Antibody Fv variants against NifU-like protein 2

The binder covers a largely helical surface of chloroplast NifU-like protein 2 from Theileria orientalis, where hydrophobic side chains lie among charged and polar ones. All structures and changes in binding come from computation, not measurement.

Target sequence: MELNEKNVEGVFDLIRPQLSSDGGGINLCKIVDNEIFVKFTGSCIGCPYRSTTLKEAIENNLTKFLKSPNGRPICVKVLESDN

Starting Fv: VH: DVQLQESGPSLVKPSQTLSLTCSVTGDSVRRRAWSWIRKFPGNRLEYMGYVFSNGVPIYNPSLKSRISITRDTSKNQYYLDLNSVTTEDTATYYCANSQLQYWGQGTLVTVSA VL: DIVLTQSPATLSVTPGNSVSLSCRASQSVKSSLHWYQQKSHESPRLLIKFASTLHSGIPSRFSGSGSGTDFTLSINSVETEDFGMYFCQQNYGVPETFGGGTKLEIK

Backbone model:
């Protein structure tokens, strides 16, 4: 699939049920080339023990289904919550 | 509570299309990814594919052009079509969410002349 | 395809004893390995997600461990309701695949 917001949101279908069962969520903020900027919501905010494993799981799912526009690996950047 | 229910024929002839419906309650077909799994005689499970909330399907390559997974979001249902079946497609077919947390009861489909 | 090899194929146990079931992947799936139970005439039931996280509502006698290629499901003090089939499943690669299963039966 092409790397765009619609397709990224589709891939998040594979992630969100797990996050929701823990009271958490994820928002897509923006896409810049191979970089996907996200914010965690709810109980996932500031969870240090899970943030690396979750980031890797998201990157793996994105890489499985989406084509990088510049040949570089798709990378997730976690933004701090702004409110 | 999320509940899934398979429906469709229990007997299909070789070369025909196997068509199944999954009815979902307690969650929205439009908002999630939904999947089909089958279990062959002898307890072998196969993940057949799923359809994302954006309508894009992802299929197991072993099923290639034989499989189609579609949705009717107004009925809160999604569907499996498997073309050109053979006796090797005899299995119990399950619908489930993509994370396999919620499963339907399963429906046995026999492919026989 | 990522092949998941479960062993043993059948495991006989007296209720009250503890058991461990093995799942080995043909390549690393990191922690994207999940465990399911299926009893006769029932649908599969998720037990453990992401190698070691107990799914909501599953008794604490079930636990999972491992990462990469070698994974273990442990049942502490097996109860009569635990007999049935156990499957591992990976969603790291495409297609998602299941192991061949381990039948847990009464000794």
């Amino acid at each position: 699939m092409e790397l765009n917001e619609k397709n990224v949101e589709g891939v998040f279908d594979l992630i969100r049920p797990q996050l929701s069962s823990d009271g958490g969520g994820i928002n897509l903020c923006k896409i810049v080339d191979n970089e996907i900027f996200v914010k965690f919501t709810g109980s996932c905010i500031g969870c240090p023990y899970r943030s690396t494993t979750l980031k890797e799981a998201i990157e793996n799912n994105l890489t499985k289904f989406l084509k990088s526009p510049n040949g570089r690996p798709i990378c997730v950047k976690v933004l701090e919550s702004d409110n | 509570d999320v509940q899934l229910q398979e429906s469709g024929p229990s007997l299909v002839k070789p070369s025909q299309t196997l068509s199944l419906t999954c009815s979902v309650t307690g969650d929205s077909v439009r908002r999630r990814a939904w999947s089909w799994i089958r279990k062959f005689p002898g307890n072998r499970l196969e993940y057949m594919g799923y359809v994302f909330s954006n309508g894009v399907p992802i299929y197991n390559p072993s099923l290639k052009s034989r499989i189609s997974i579609t949705r009717d979001t107004s009925k809160n249902q999604y569907y499996l079509d498997l073309n050109s079946v053979t006796t090797e497609d005899t299995a119990t077919y399950y619908c489930a969410n993509s994370q396999l947390q919620y499963w339907g009861q399963g429906t046995l489909v026999t492919v026989s002349a | 395809d990522i092949v998941l090899t479960q062993s043993p194929a059948t495991l006989s146990v007296t209720p009250g004893n503890s058991v461990s079931l093995s799942c080995r992947a043909s390549q690393s799936v990191k922690s994207s390995l999940h465990w399911y139970q299926q009893k006769s005439h029932e649908s599969p039931r998720l037990l453990i997600k992401f190698a070691s996280t107990l799914h909501s509502g599953i008794p604490s006698r079930f636990s999972g461990s491992g990462s990469g290629t070698d994974f273990t499901l442990s049942i502490n003090s097996v109860e009569t309701e635990d007999f049935g089939m156990y499957f591992c499943q990976q969603n790291y690669g495409v297609p998602e695949t299941f192991g061949g299963g381990t039948k847990l039966e009464i000794k």

Numbering is sequential along each chain. Binder residues carry VH or VL, and unprefixed residues belong to the target. Each round is compared with the parent, the best design so far.

Initially, VH CDR-H2 covers Leu14 and Phe65 and hydrogen-bonds to Asp13. CDR-H3 reaches Pro17 and Gln18, while VL CDR-L3 meets Asn60, Lys64 and Phe65.

When VH Gln101→Glu/VL Phe50→Glu is applied, predicted binding stays about the same. VH Gln101 only grazes Pro17, Gln18 and Ser21, and glutamate makes no lasting contact. The CDR-L2 mutation gives up most of the packing against Gln18, and VH Gln99 loses its hold on Leu14. These losses seem tolerable, but the parent is kept.

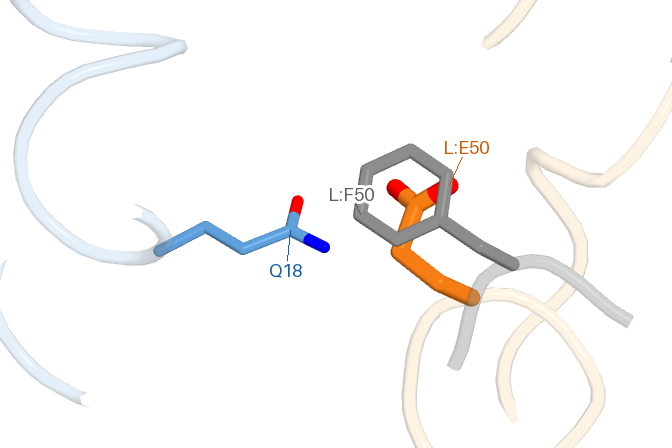
VL Phe50→Glu beside Gln18, with the old side chain gray, the new one orange and target residues blue. In every panel, a dashed line is a polar contact in that particular model; a bond that most other predictions lack is treated as absent in the text.

Once VH Phe52→Thr/Gln99→Leu is made, the binder is expected to grip far more loosely than the parent. No reliable pose emerges. In the parent, VH Phe52 lies against Met1, Gly10, Val11, Leu14 and Phe65, a mostly nonpolar patch that threonine is probably too small to cover. Leucine also cannot reproduce the hydrogen bonds from VH Gln99 to the Asp13 and Leu14 backbone, so either mutation could contribute.

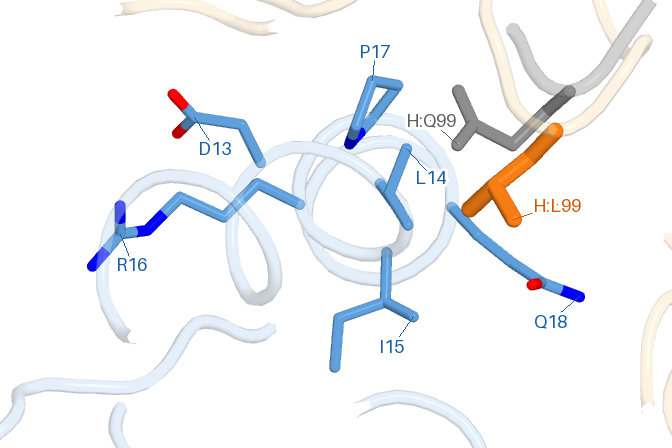
VH Gln99→Leu with target residues Asp13 through Gln18.

According to the prediction, VH Ser53→Gly/Val56→Tyr makes the binder much worse at holding the target, and its placement becomes uncertain. VH Ser53 hydrogen-bonds to Asp13 through both backbone and side chain. Glycine removes the hydroxyl and may loosen CDR-H2, while tyrosine may crowd Met1, where the smaller valine rests.

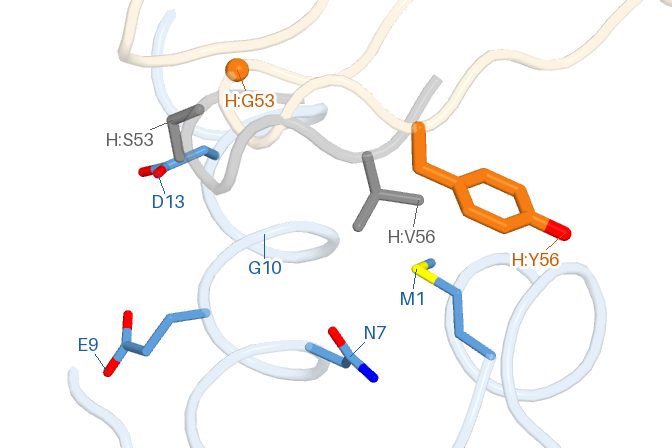
VH Ser53→Gly/Val56→Tyr with Met1, Gly10 and Asp13.

Introduced into this binder, VH Pro57→Thr/VL Asn91→Gly/VL Glu96→Asp is a predicted improvement and gives the new parent. VL Asp96 forms a salt bridge with Lys64 that glutamate did not, perhaps because the shorter side chain positions its charge better. VL Gly91 keeps the backbone hydrogen bond to Lys64, and VH position 57 has no stable contact either way. VH Tyr50 gains a hydrogen bond to Lys64 but leaves Leu14, and VH Asn54 releases Asn7. Better coordination of the lysine plausibly explains the gain, though no mutation is isolated.

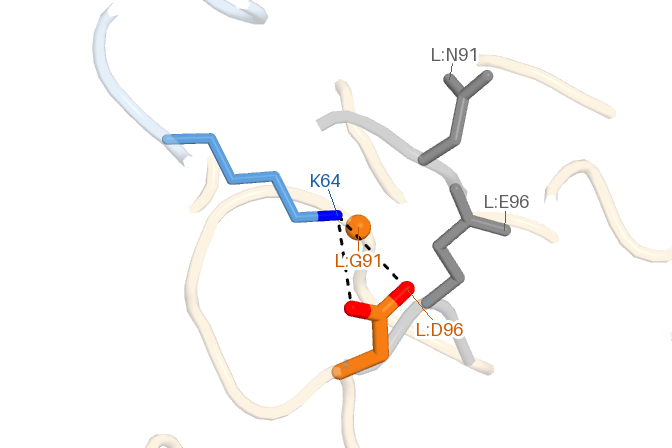
VL Asn91→Gly/Glu96→Asp beside Lys64.

With VH Gln99→Asp/VL Gly93→Arg, the binder is likely on par with the parent, which is retained. The short, charged aspartate loses glutamine's contact with Leu14, apparently at little cost. Arginine, like glycine before it, only brushes Lys64.

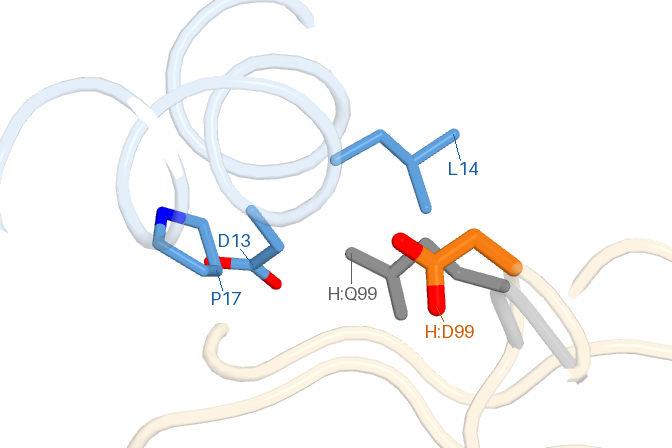
VH Gln99→Asp with Asp13, Leu14 and Pro17.

According to the structural model, VH Ser53→Asp/VL Gly93→Leu sharply decreases binding, leaving no dependable pose. Aspartate replaces a hydrogen-bond donor to Asp13 with a like charge, so repulsion is a reasonable inference. VL position 93 is peripheral and has just tolerated arginine, though leucine could behave differently.

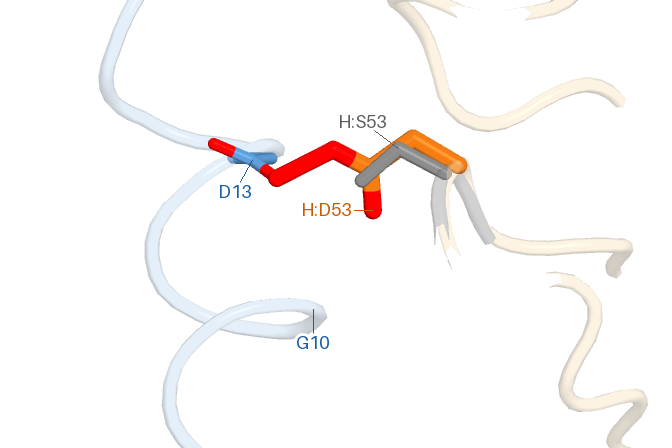
VH Ser53→Asp with Gly10 and Asp13.

When VH Ile58→Asn/VL Gly93→Gln is applied, modelled binding weakens. VH Ile58 touches Met1 and Phe65, whereas asparagine keeps only Phe65, and a polar amide probably suits this hydrophobic spot less well. VL Gln93 remains marginal at Lys64. Elsewhere, VH Phe52 picks up Met1 and VH Arg32 reaches Pro17, but VH Ser53 loses its backbone bond to Asp13.

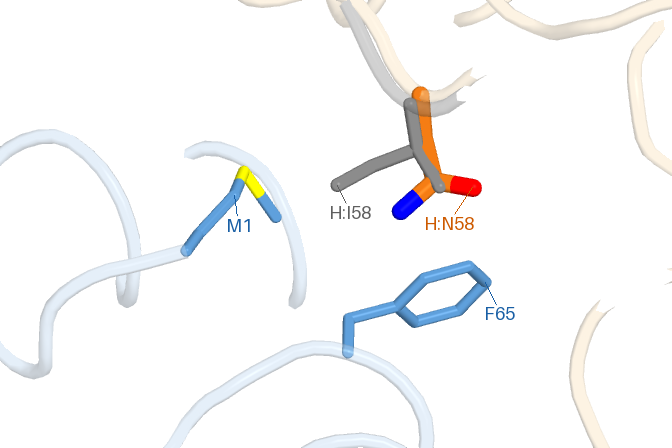
VH Ile58→Asn with Met1 and Phe65.

Once VH Tyr50→His/Ser53→Gly is made, the predicted grip is far looser than the parent's, and the binder cannot be placed with confidence. VH Tyr50 both hydrogen-bonds to Lys64 and lies against Phe65, and histidine may be too short to do both. The serine hydroxyl facing Asp13 is also removed again, so the causes cannot be separated.

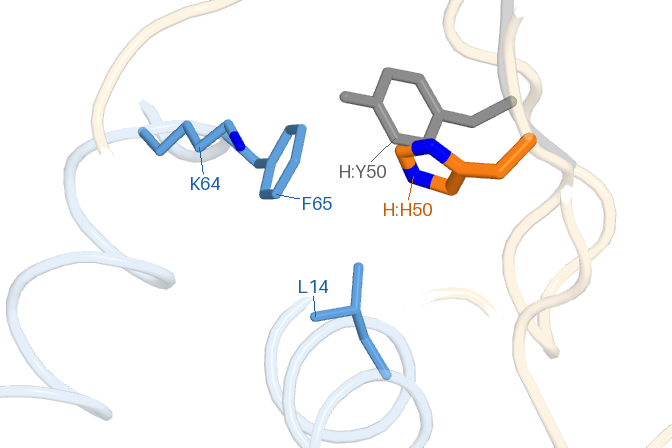
VH Tyr50→His with Leu14, Lys64 and Phe65.

According to the prediction, VL Tyr92→Leu/Val94→Ile makes the binder better at holding the target, and both mutations are carried forward. In the parent, VL Tyr92 merely skims Lys64, whereas leucine settles against Asn60. Isoleucine keeps valine's contacts with Lys64 and Phe65 while offering more nonpolar surface, and VH Phe52 regains Met1. A closer fit of CDR-L3 may account for the gain.

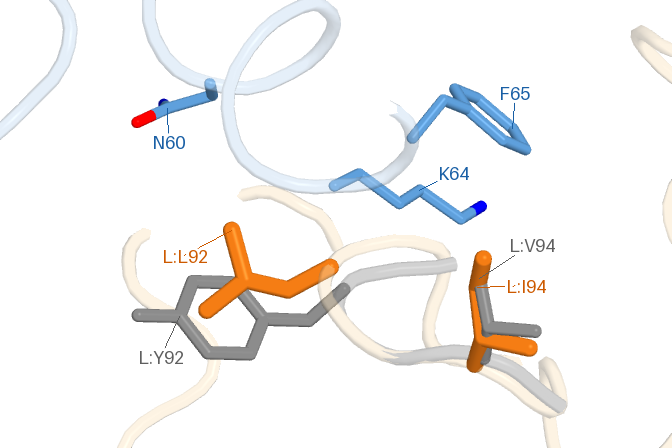
VL Tyr92→Leu/Val94→Ile with Asn60, Lys64 and Phe65.

Introduced into this parent, VH Phe52→Leu/Ser53→Gly is a large predicted setback, with no trustworthy pose. Leucine remains hydrophobic but lacks the broad ring that spans Met1, Gly10, Leu14 and Phe65. Glycine simultaneously removes the side-chain bond to Asp13, so neighboring anchors are probably weakened together.

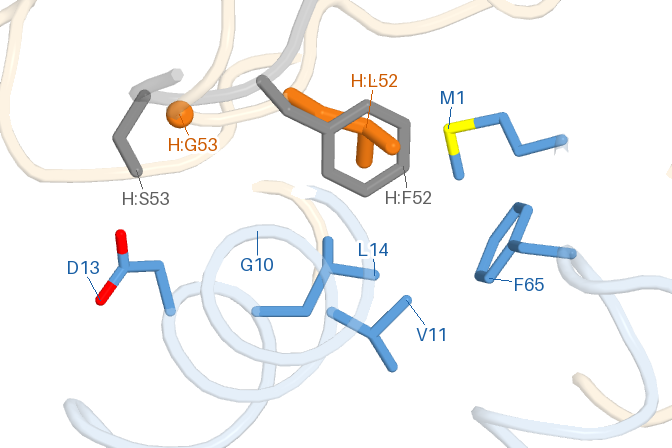
VH Phe52→Leu/Ser53→Gly with Met1, Gly10, Asp13, Leu14 and Phe65.

With VH Ser98→Thr/VL Asp96→Phe, the binder is likely far poorer than the parent. Threonine, like serine, makes only glancing contact with Leu14. Phenylalanine trades the Lys64 salt bridge for packing against Leu14, and the pose shifts. VH Tyr50 moves onto Leu14 and loses both Lys64 and Phe65. The added hydrophobic contact appears unable to compensate for the disruption around the lysine.

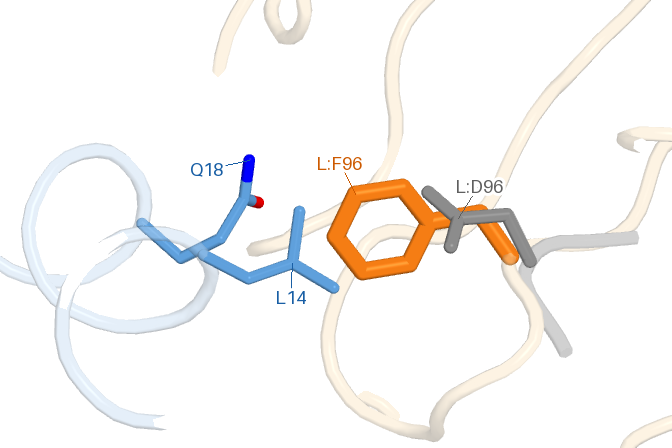
VL Asp96→Phe with Leu14 and Gln18, the old binder overlaid on the new pose.

According to the structural model, VH Phe52→Leu/Ser53→Ala greatly decreases binding, and the pose is unresolved. Alanine is less flexible than glycine but equally unable to offer Asp13 a hydroxyl. Glycine's flexibility alone therefore seems not to explain the earlier result with VH Leu52; the missing ring, the missing hydroxyl or both remain candidates.

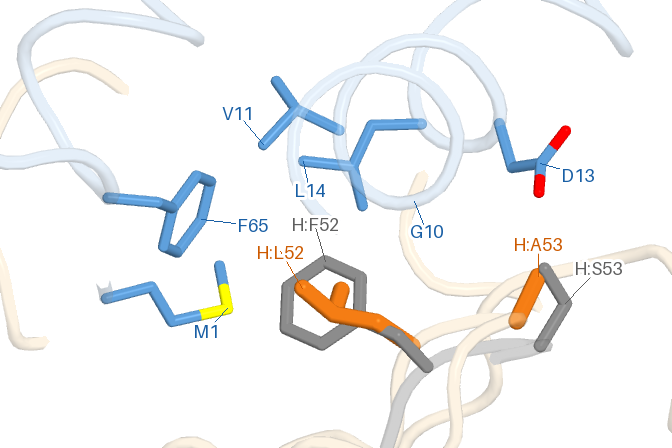
VH Phe52→Leu/Ser53→Ala with Met1, Gly10, Asp13, Leu14 and Phe65.

When VH Gln99→Met/VL Ile94→Met is applied, predicted binding strengthens, and this variant becomes the parent. VH Met99 gives up glutamine's hydrogen bond to the Asp13 backbone but keeps Leu14 and adds Gln18. VL Met94 retains Lys64 and Phe65. VH Ala33 moves from Asp13 to Leu14, VH Arg32 meets Pro17, and VH Ser53 exchanges its backbone bond to Asp13 for packing. Flexible nonpolar side chains may follow these helical surfaces more closely, although credit cannot be divided between the methionines.

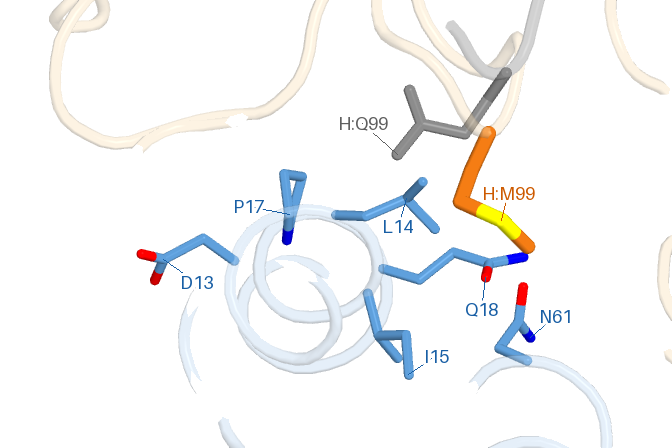
VH Gln99→Met with Asp13, Leu14, Pro17 and Gln18.

Once VH Ser53→Asp/Ser98→Arg is made, the binder is expected to hold far more loosely than the parent, and no convincing pose is found. Aspartate again sets a negative charge against Asp13. In CDR-H3, arginine puts a bulky cation where the small serine now rests against Leu14, which may add crowding to repulsion.

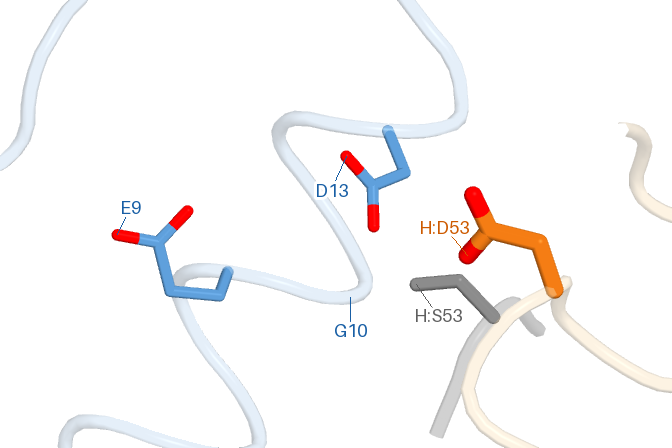
VH Ser53→Asp with Glu9, Gly10 and Asp13.

According to the prediction, VL Lys49→Arg/Asp96→Lys makes the binder much worse at holding the target, with its position poorly defined. The framework residue VL Lys49 touches Gln18 and forms a salt bridge with Asp22; arginine preserves that charge but changes its shape. The reversal at VL position 96 is the likelier cause, since it replaces the partner of Lys64 with another positive charge.

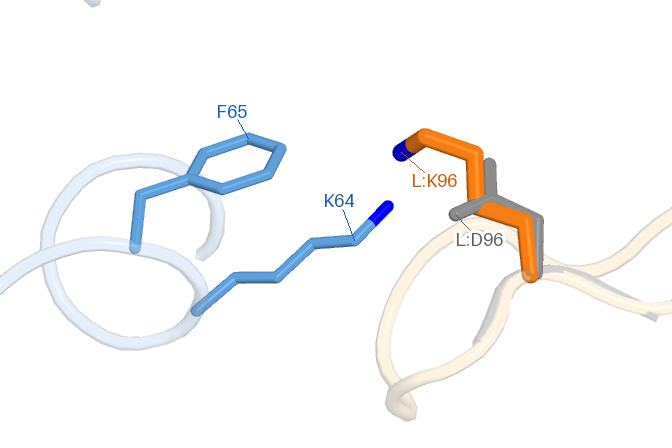
VL Asp96→Lys with Lys64 and Phe65, the variant overlaid on the parent's pose.

The best design overall is the parent established in round 13. It carries VH Pro57→Thr/Gln99→Met and VL Asn91→Gly/Tyr92→Leu/Val94→Met/Glu96→Asp. It is predicted to bind far better than the starting Fv, with moderate confidence in the modelled interface.

Final Fv: VH: DVQLQESGPSLVKPSQTLSLTCSVTGDSVRRRAWSWIRKFPGNRLEYMGYVFSNGVTIYNPSLKSRISITRDTSKNQYYLDLNSVTTEDTATYYCANSMLQYWGQGTLVTVSA VL: DIVLTQSPATLSVTPGNSVSLSCRASQSVKSSLHWYQQKSHESPRLLIKFASTLHSGIPSRFSGSGSGTDFTLSINSVETEDFGMYFCQQGLGMPDTFGGGTKLEIK

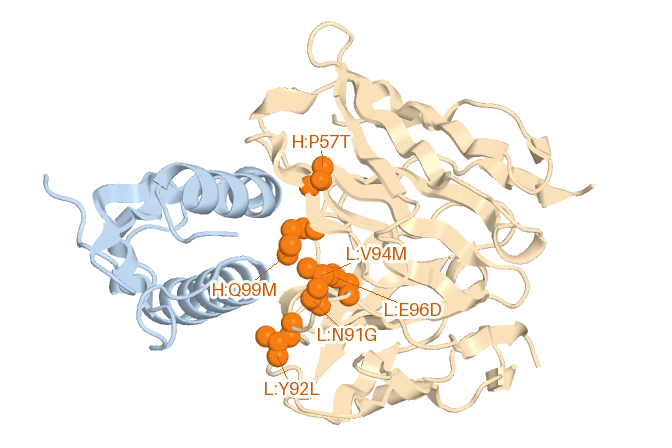
The final complex, with the target pale blue, the binder pale orange and side chains that differ from the start as orange spheres.

For this target, the predictions favor hydrophobic cover over Met1, Leu14 and Phe65, flanked by polar partners for Asp13 and Lys64. The cover comes from aromatic rings at VH 50 and 52, isoleucine at VH 58 and methionines at VH 99 and VL 94, with VL Leu92 against Asn60. Asp13 pairs with the small hydroxyl side chain of VH Ser53 and, in the final model, with VH Arg32. Lys64 is held by the short acid VL Asp96, the VH Tyr50 hydroxyl and the VL Gly91 backbone, while VL Lys49 matches Asp22.

The predictions disfavor smaller side chains at VH 50 or 52, a polar one at VH 58, loss of serine at VH 53, and an aromatic or positive residue at VL 96. Because every mutation was tested alongside others, these preferences for individual positions remain inferences.